The target is a DUF433 domain-containing protein from Cyanophyceae, or possibly one domain of it. Its binding site combines a polar patch, made mostly of loops, with a helical surface rich in aromatic side chains.

Target sequence: MQTIVDISTLITQTHGICGGRPRIAGTRTTVQTIAVDFNAGMKPEEIIQQRPHLDLAKVYAALAYYYSNKELIDLEITNYYQDFAHLEASYANR

The starting design is a helical minibinder of 65 residues: MSDAERLIRAAEEKFDDALAAMFAAGIEQASRFSEREFRDMLRNSPDPRTRAFALGGLMYLEAQQ

All structures and binding effects here come from computation, with none measured in an experiment. Each round swaps binder residues in the working design and is judged against it. Swaps carry forward only where stated.

Problem: Binder Asp17, in helix 2, rests against target Arg28 and hydrogen-bonds to Thr29. What does D17E do?

Solution: The modelled interface is essentially unchanged, and Asp17 stays. Glutamate keeps the Thr29 bond but loses the Arg28 contact, so its extra length brings no evident benefit here.

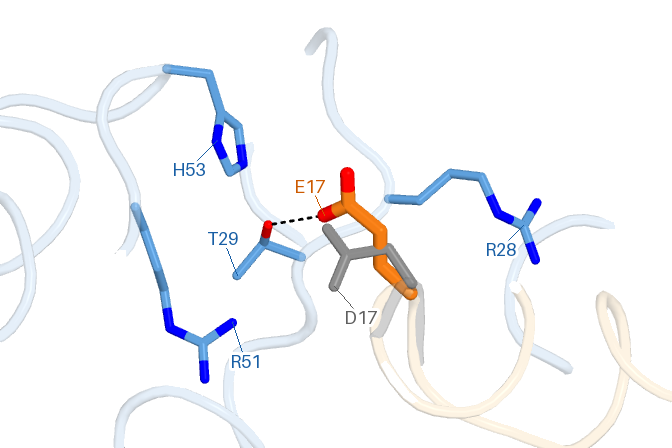
D17E near target Arg28, Thr29, Arg51 and His53, with the old side chain gray, the new one orange and target residues blue. These views use one predicted model apiece and draw its polar contacts as dashes; the discussion ignores those that don't recur across predictions.

Problem: Binder Glu13 touches target Gly16 and pairs its backbone with Cys18 and Gly19, while binder Arg39 hydrogen-bonds to the backbone of target Tyr91 and Arg94. What follows from E13G+R39E?

Solution: The modelled interface deteriorates, and the binder cannot be placed reliably. Glycine may loosen the paired backbone, or glutamate may fail to replace arginine's hydrogen bonds.

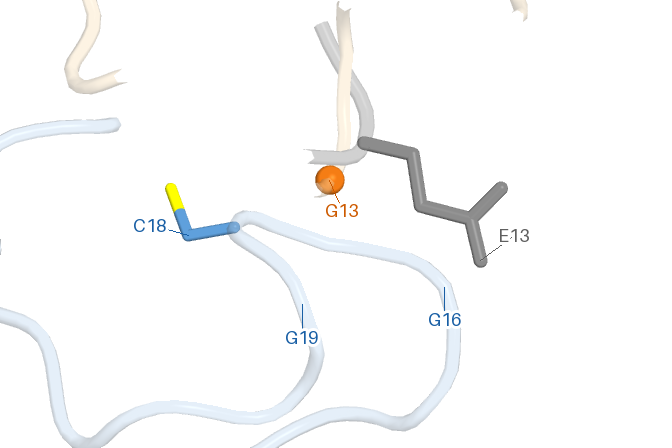
E13G beside target Gly16, Cys18 and Gly19, with the variant laid onto the earlier pose.

Problem: Binder Ala52, in helix 4, lies against target Phe84. How does A52D fare?

Solution: This swap makes the modelled interface deteriorate, leaving the pose uncertain. A charge pressed against an aromatic ring, with acidic Glu88 nearby, is probably costly.

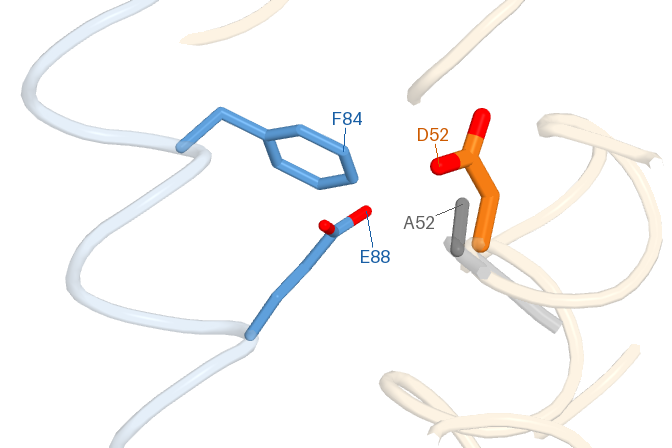
A52D with target Phe84 and Glu88.

Problem: Binder Arg39 bonds to the target's C-terminal backbone, and binder Arg51 forms a salt bridge with target Glu88. What about R39K+R51V?

Solution: The modelled interface deteriorates, with no dependable pose. Lysine offers fewer hydrogen-bond donors than arginine, and valine cannot form a salt bridge; either could be responsible.

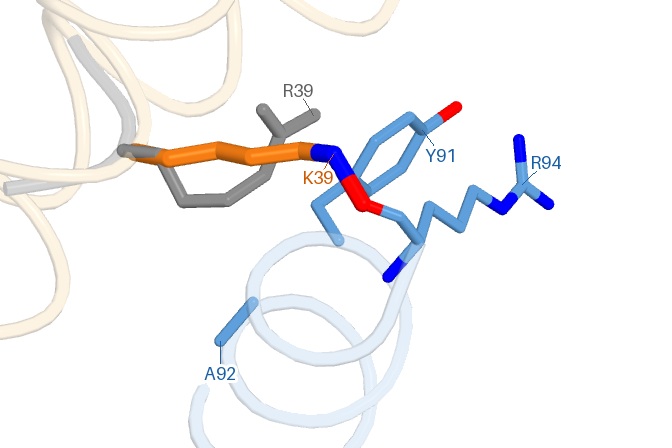
R39K with target Tyr91, Ala92 and Arg94.

Problem: Binder Leu19, in helix 2, leans on target Tyr80. What happens with L19H?

Solution: The modelled interface improves greatly, and His19 joins the working design. It hydrogen-bonds to Tyr80 and contacts both that ring and Phe84. Binder Asp16 also gains a salt bridge to target Arg21 and hydrogen bonds to Thr30 and Gln32. A flat, polar ring seems to suit this boundary between aromatic and polar surfaces.

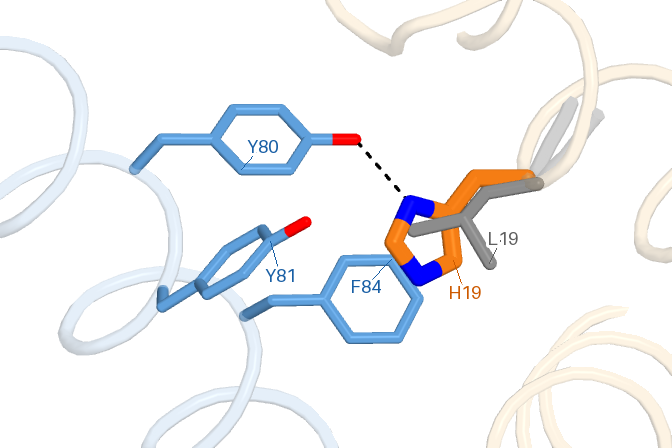
L19H with target Tyr80, Tyr81 and Phe84.

Problem: Binder Leu42, in helix 3, nestles against target Glu88, Tyr91 and Ala92, while binder Arg51 pairs with Glu88. What does L42G+R51K bring?

Solution: A large deterioration of the modelled interface follows. Gly42 only grazes Glu88, and Lys51 only brushes Phe84 and Glu88. Lost packing and the lost salt bridge may both contribute.

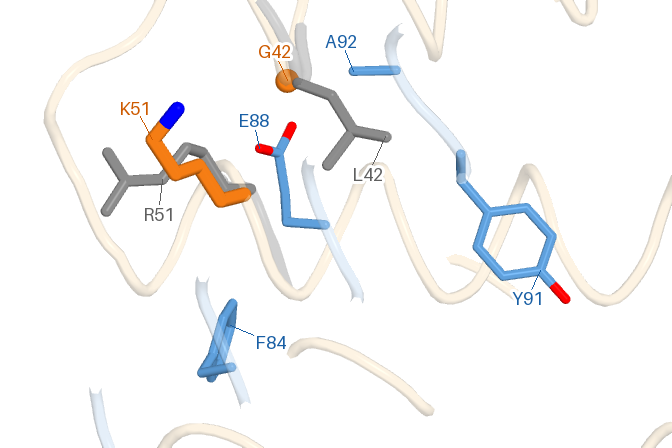
L42G+R51K with target Phe84, Glu88, Tyr91 and Ala92.

Problem: Binder Glu12 touches target Arg28 and makes a backbone hydrogen bond with it; binder Leu55 sits against target Phe84, Leu87 and Tyr91. How does E12Y+L55M compare?

Solution: The modelled interface deteriorates. Both positions keep their partners, and Met55 also reaches Glu88. Binder Asp17 trades its bonds to target Thr29 and Arg51 for a salt bridge with Arg28. The contacts do not single out a cause.

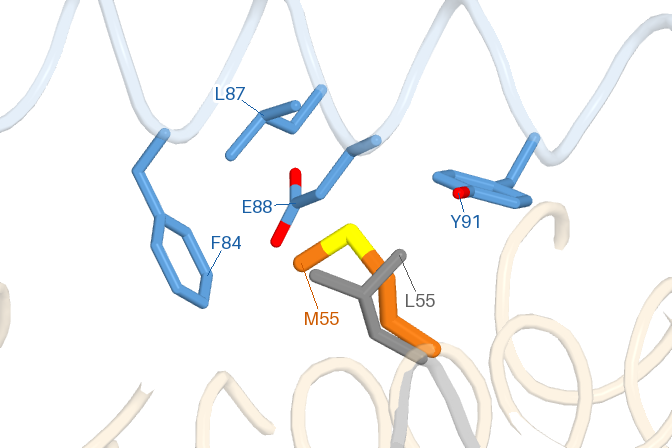
L55M with target Phe84, Leu87, Glu88 and Tyr91.

Problem: Binder Glu12, in helix 1, lies alongside target Arg28. What is the effect of E12K?

Solution: With lysine, the modelled interface deteriorates. The Arg28 contacts persist, but binder Glu13 leaves target Gly16. A positive charge beside arginine is plausibly less welcome than a negative one.

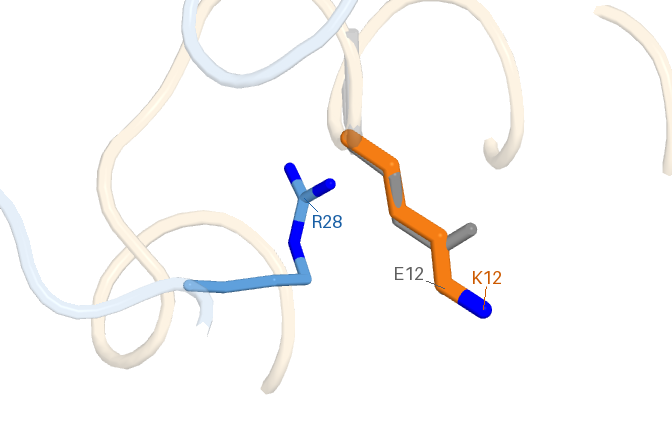
E12K with target Arg28.

Problem: Binder Met59, in helix 4, rests on target Tyr91. What comes of M59E?

Solution: The modelled interface deteriorates. Glu59 still touches Tyr91 and adds a hydrogen bond, but binder Leu42 loses Tyr91 and binder Arg39 loses Ala92. The new bond probably cannot repay putting a charge into a hydrophobic cluster.

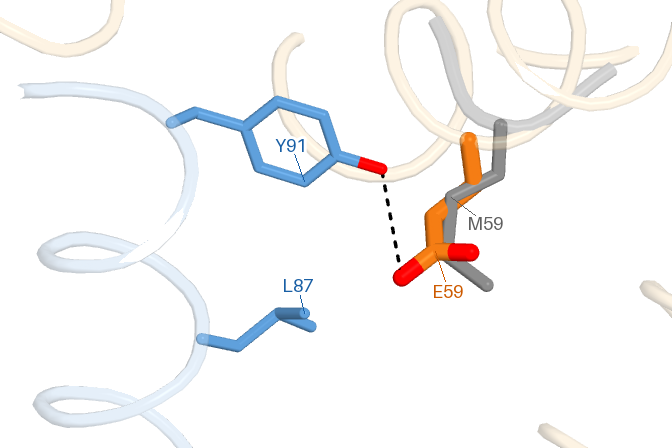
M59E with target Leu87 and Tyr91.

Problem: Binder Lys14 makes a backbone hydrogen bond with target Arg21, and binder Tyr60 has no lasting target contact. What does K14H+Y60L do?

Solution: The modelled interface improves, and both swaps enter the working design. His14 keeps the bond, Leu60 stays clear of the target, and binder Glu62 gains packing against target Arg94. Less positive charge near Arg21 might help, but neither swap can be credited alone.

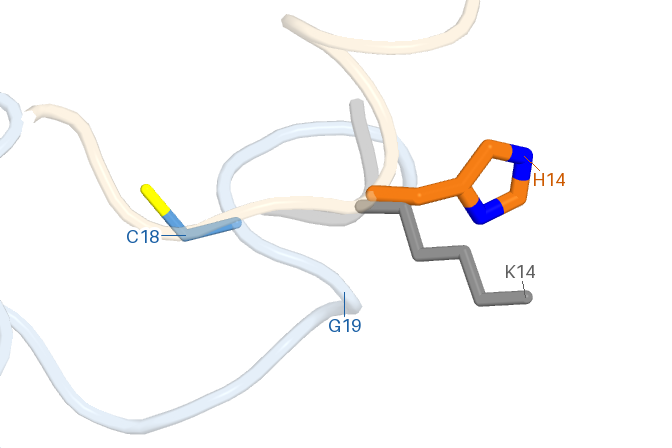
K14H with target Cys18 and Gly19.

Problem: Binder Asp17 now lies against target Arg28 and forms a salt bridge with it. How does D17N fare?

Solution: The modelled interface deteriorates sharply. Asparagine still touches Arg28 but has no salt bridge. Since the side chains are nearly the same shape, the missing negative charge is the likely cause.

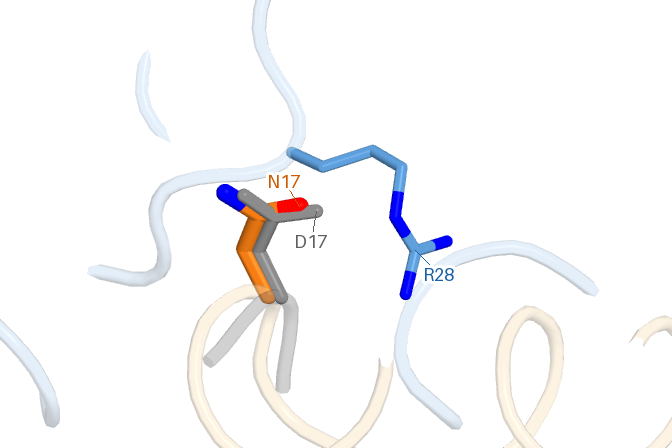
D17N with target Arg28.

Problem: Binder Leu42 fits against target Glu88, Tyr91 and Ala92. What happens with L42F?

Solution: Here the modelled interface deteriorates severely, and no trustworthy placement emerges. The rigid ring may be too bulky for the space leucine fills.

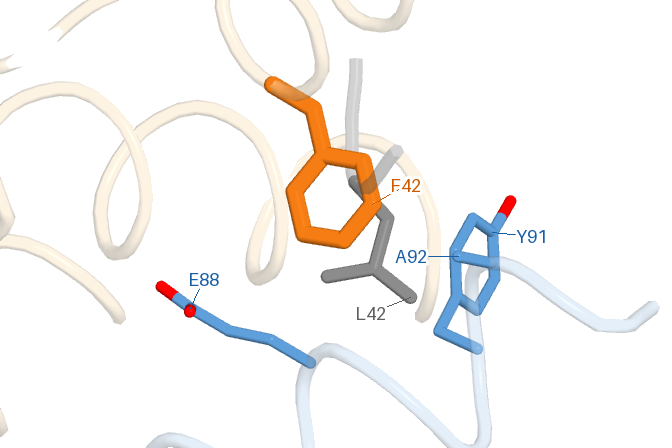
L42F with target Glu88, Tyr91 and Ala92.

Problem: Binder Arg51, in helix 4, touches target Glu88 and pairs with its charge. What does R51I do?

Solution: The modelled interface deteriorates. Isoleucine contacts Phe84 instead, and this hydrophobic contact apparently falls short of replacing the salt bridge.

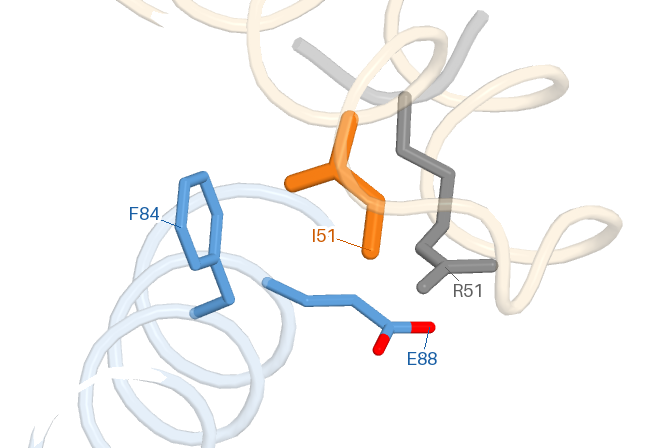
R51I with target Phe84 and Glu88.

Problem: With binder Arg51 bridging to target Glu88, what is the effect of R51Q?

Solution: The result is a large deterioration of the modelled interface. Glutamine also settles against Phe84, and binder Glu62 loses packing with target Tyr91 and Arg94. Polarity seems no substitute for arginine's reach and charge.

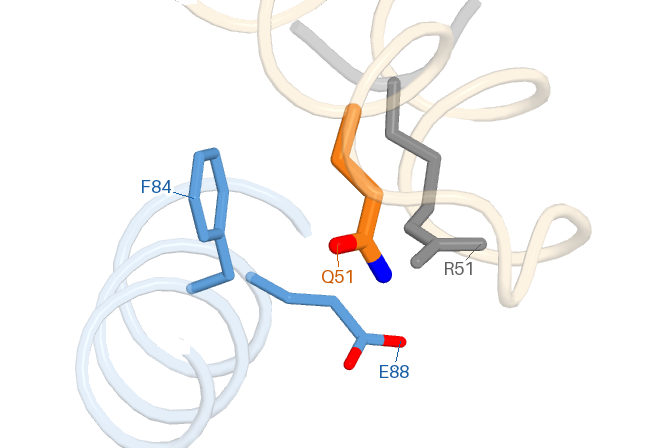
R51Q with target Phe84 and Glu88.

Problem: Binder Arg39, in helix 3, touches target Ala92 and Arg94 and hydrogen-bonds to the Arg94 backbone. What about R39E alone?

Solution: The modelled interface deteriorates greatly. Glu39 makes no lasting target contact, and the salt bridge to Arg94 passes from binder Glu62 to Glu35. Glutamate cannot donate hydrogen bonds to backbone oxygens, which probably matters here.

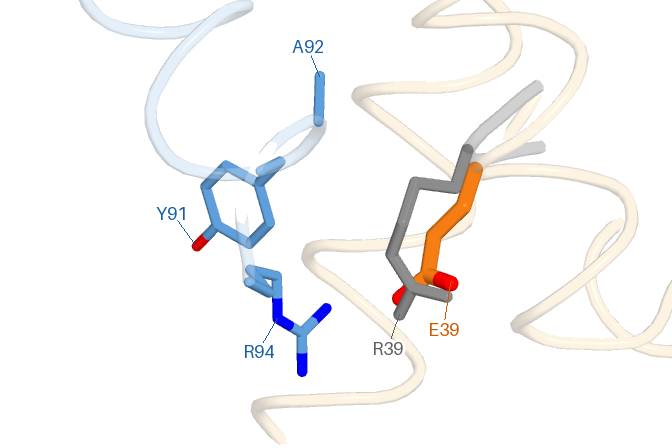
R39E with target Tyr91, Ala92 and Arg94.

Problem: Binder Asp17 is paired with target Arg28. What does D17E do in the present working design?

Solution: This time the modelled interface improves, and Glu17 is kept. It touches Arg28 and hydrogen-bonds to Thr29, though without the salt bridge, and binder Glu12 gains a backbone bond to target Cys18. The same swap made no real difference earlier, so its value appears to depend on the swaps adopted since.

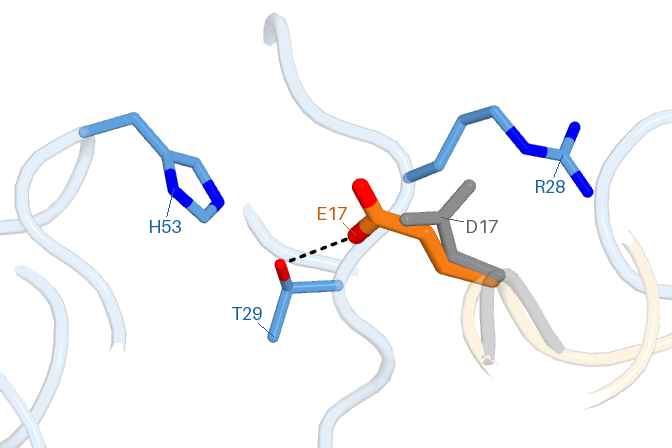
D17E with target Arg28, Thr29 and His53.

Problem: Binder Arg39 bonds to the backbone of target Tyr91 and Arg94 and touches Ala92. How does R39W compare?

Solution: Tryptophan makes the modelled interface deteriorate sharply. It finds no stable partner on the target, and binder His19 loses target Phe84. Bulk apparently cannot replace arginine's flexible reach and hydrogen-bonding tip.

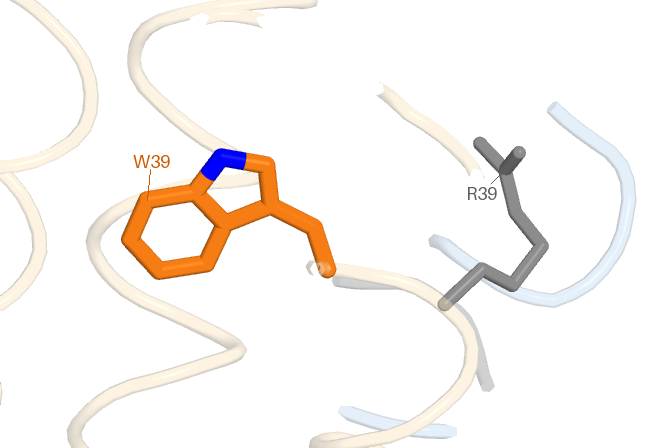
R39W, with the earlier binder laid onto the new pose.

Problem: Binder Arg51 pairs with target Glu88, while binder Glu62 touches target Tyr91 and pairs with Arg94. What follows from R51Q+E62L?

Solution: The modelled interface deteriorates severely, and the pose becomes unreliable. Neither replacement can form a salt bridge. R51Q was already very costly alone, so the share due to E62L is unknown.

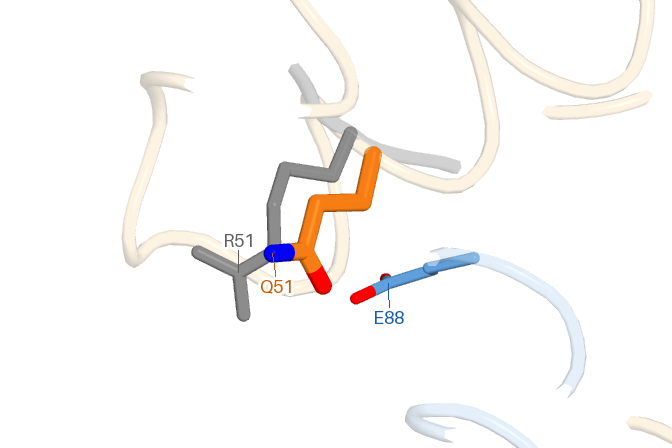
R51Q beside target Glu88, with the variant laid onto the earlier pose.

Problem: Binder Leu55, in helix 4, sits among target Phe84, Leu87 and Tyr91. What does L55A do?

Solution: The modelled interface deteriorates greatly, with no convincing bound arrangement. Alanine likely leaves a gap in the middle of the hydrophobic contact.

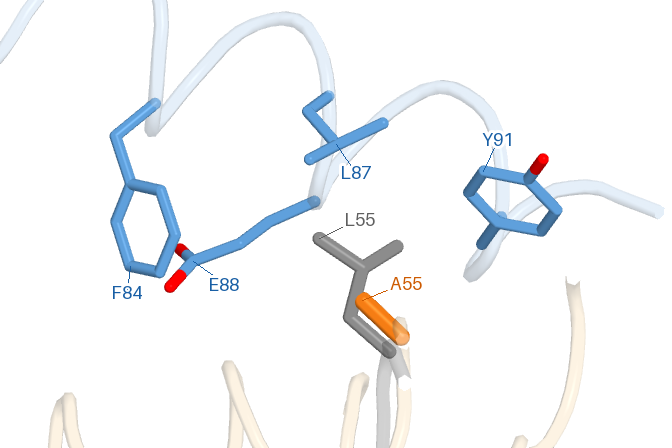
L55A with target Phe84, Leu87, Glu88 and Tyr91.

The best design overall carries K14H+D17E+L19H+Y60L. Its interface is predicted with confidence and is much improved over the start.

Final sequence: MSDAERLIRAAEEHFDEAHAAMFAAGIEQASRFSEREFRDMLRNSPDPRTRAFALGGLMLLEAQQ

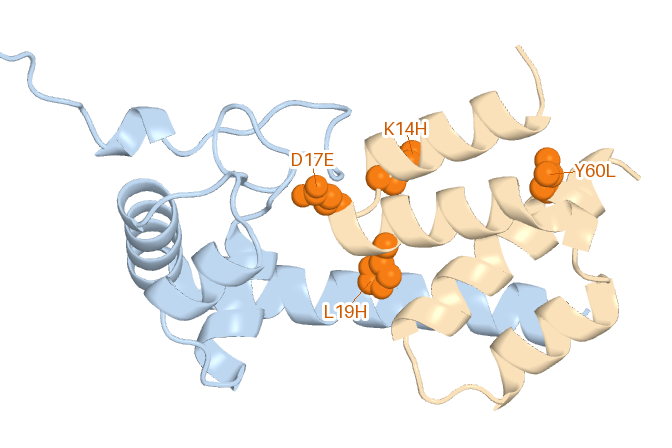
The final complex, with the target pale blue, the binder pale orange and side chains that differ from the start as orange spheres.

Against the target's helical surface of Phe84, Leu87, Tyr91 and Ala92, the predictions favor well-fitted nonpolar binder residues: leucine at 42 and 55, alanine at 52 and methionine at 59. Around them, they favor binder Arg51 facing target Glu88 and binder Arg39 reaching the target's C-terminal backbone. Binder Glu62 pairs with target Arg94 but was never swapped alone.

Beside target Tyr80, the clearest predicted gain comes from a hydrogen-bonding ring, binder His19. Near target Arg21 and Arg28, the predictions favor acidic binder residues at 12 and 17. Binder Asp16 and the backbone of residues 12 to 15 supply further polar bonds to this patch.

The predictions argue against putting acids at binder positions 52 or 59, enlarging Leu42, shrinking Leu55, replacing Arg39 or Arg51, neutralizing position 17, or placing a positive charge at 12.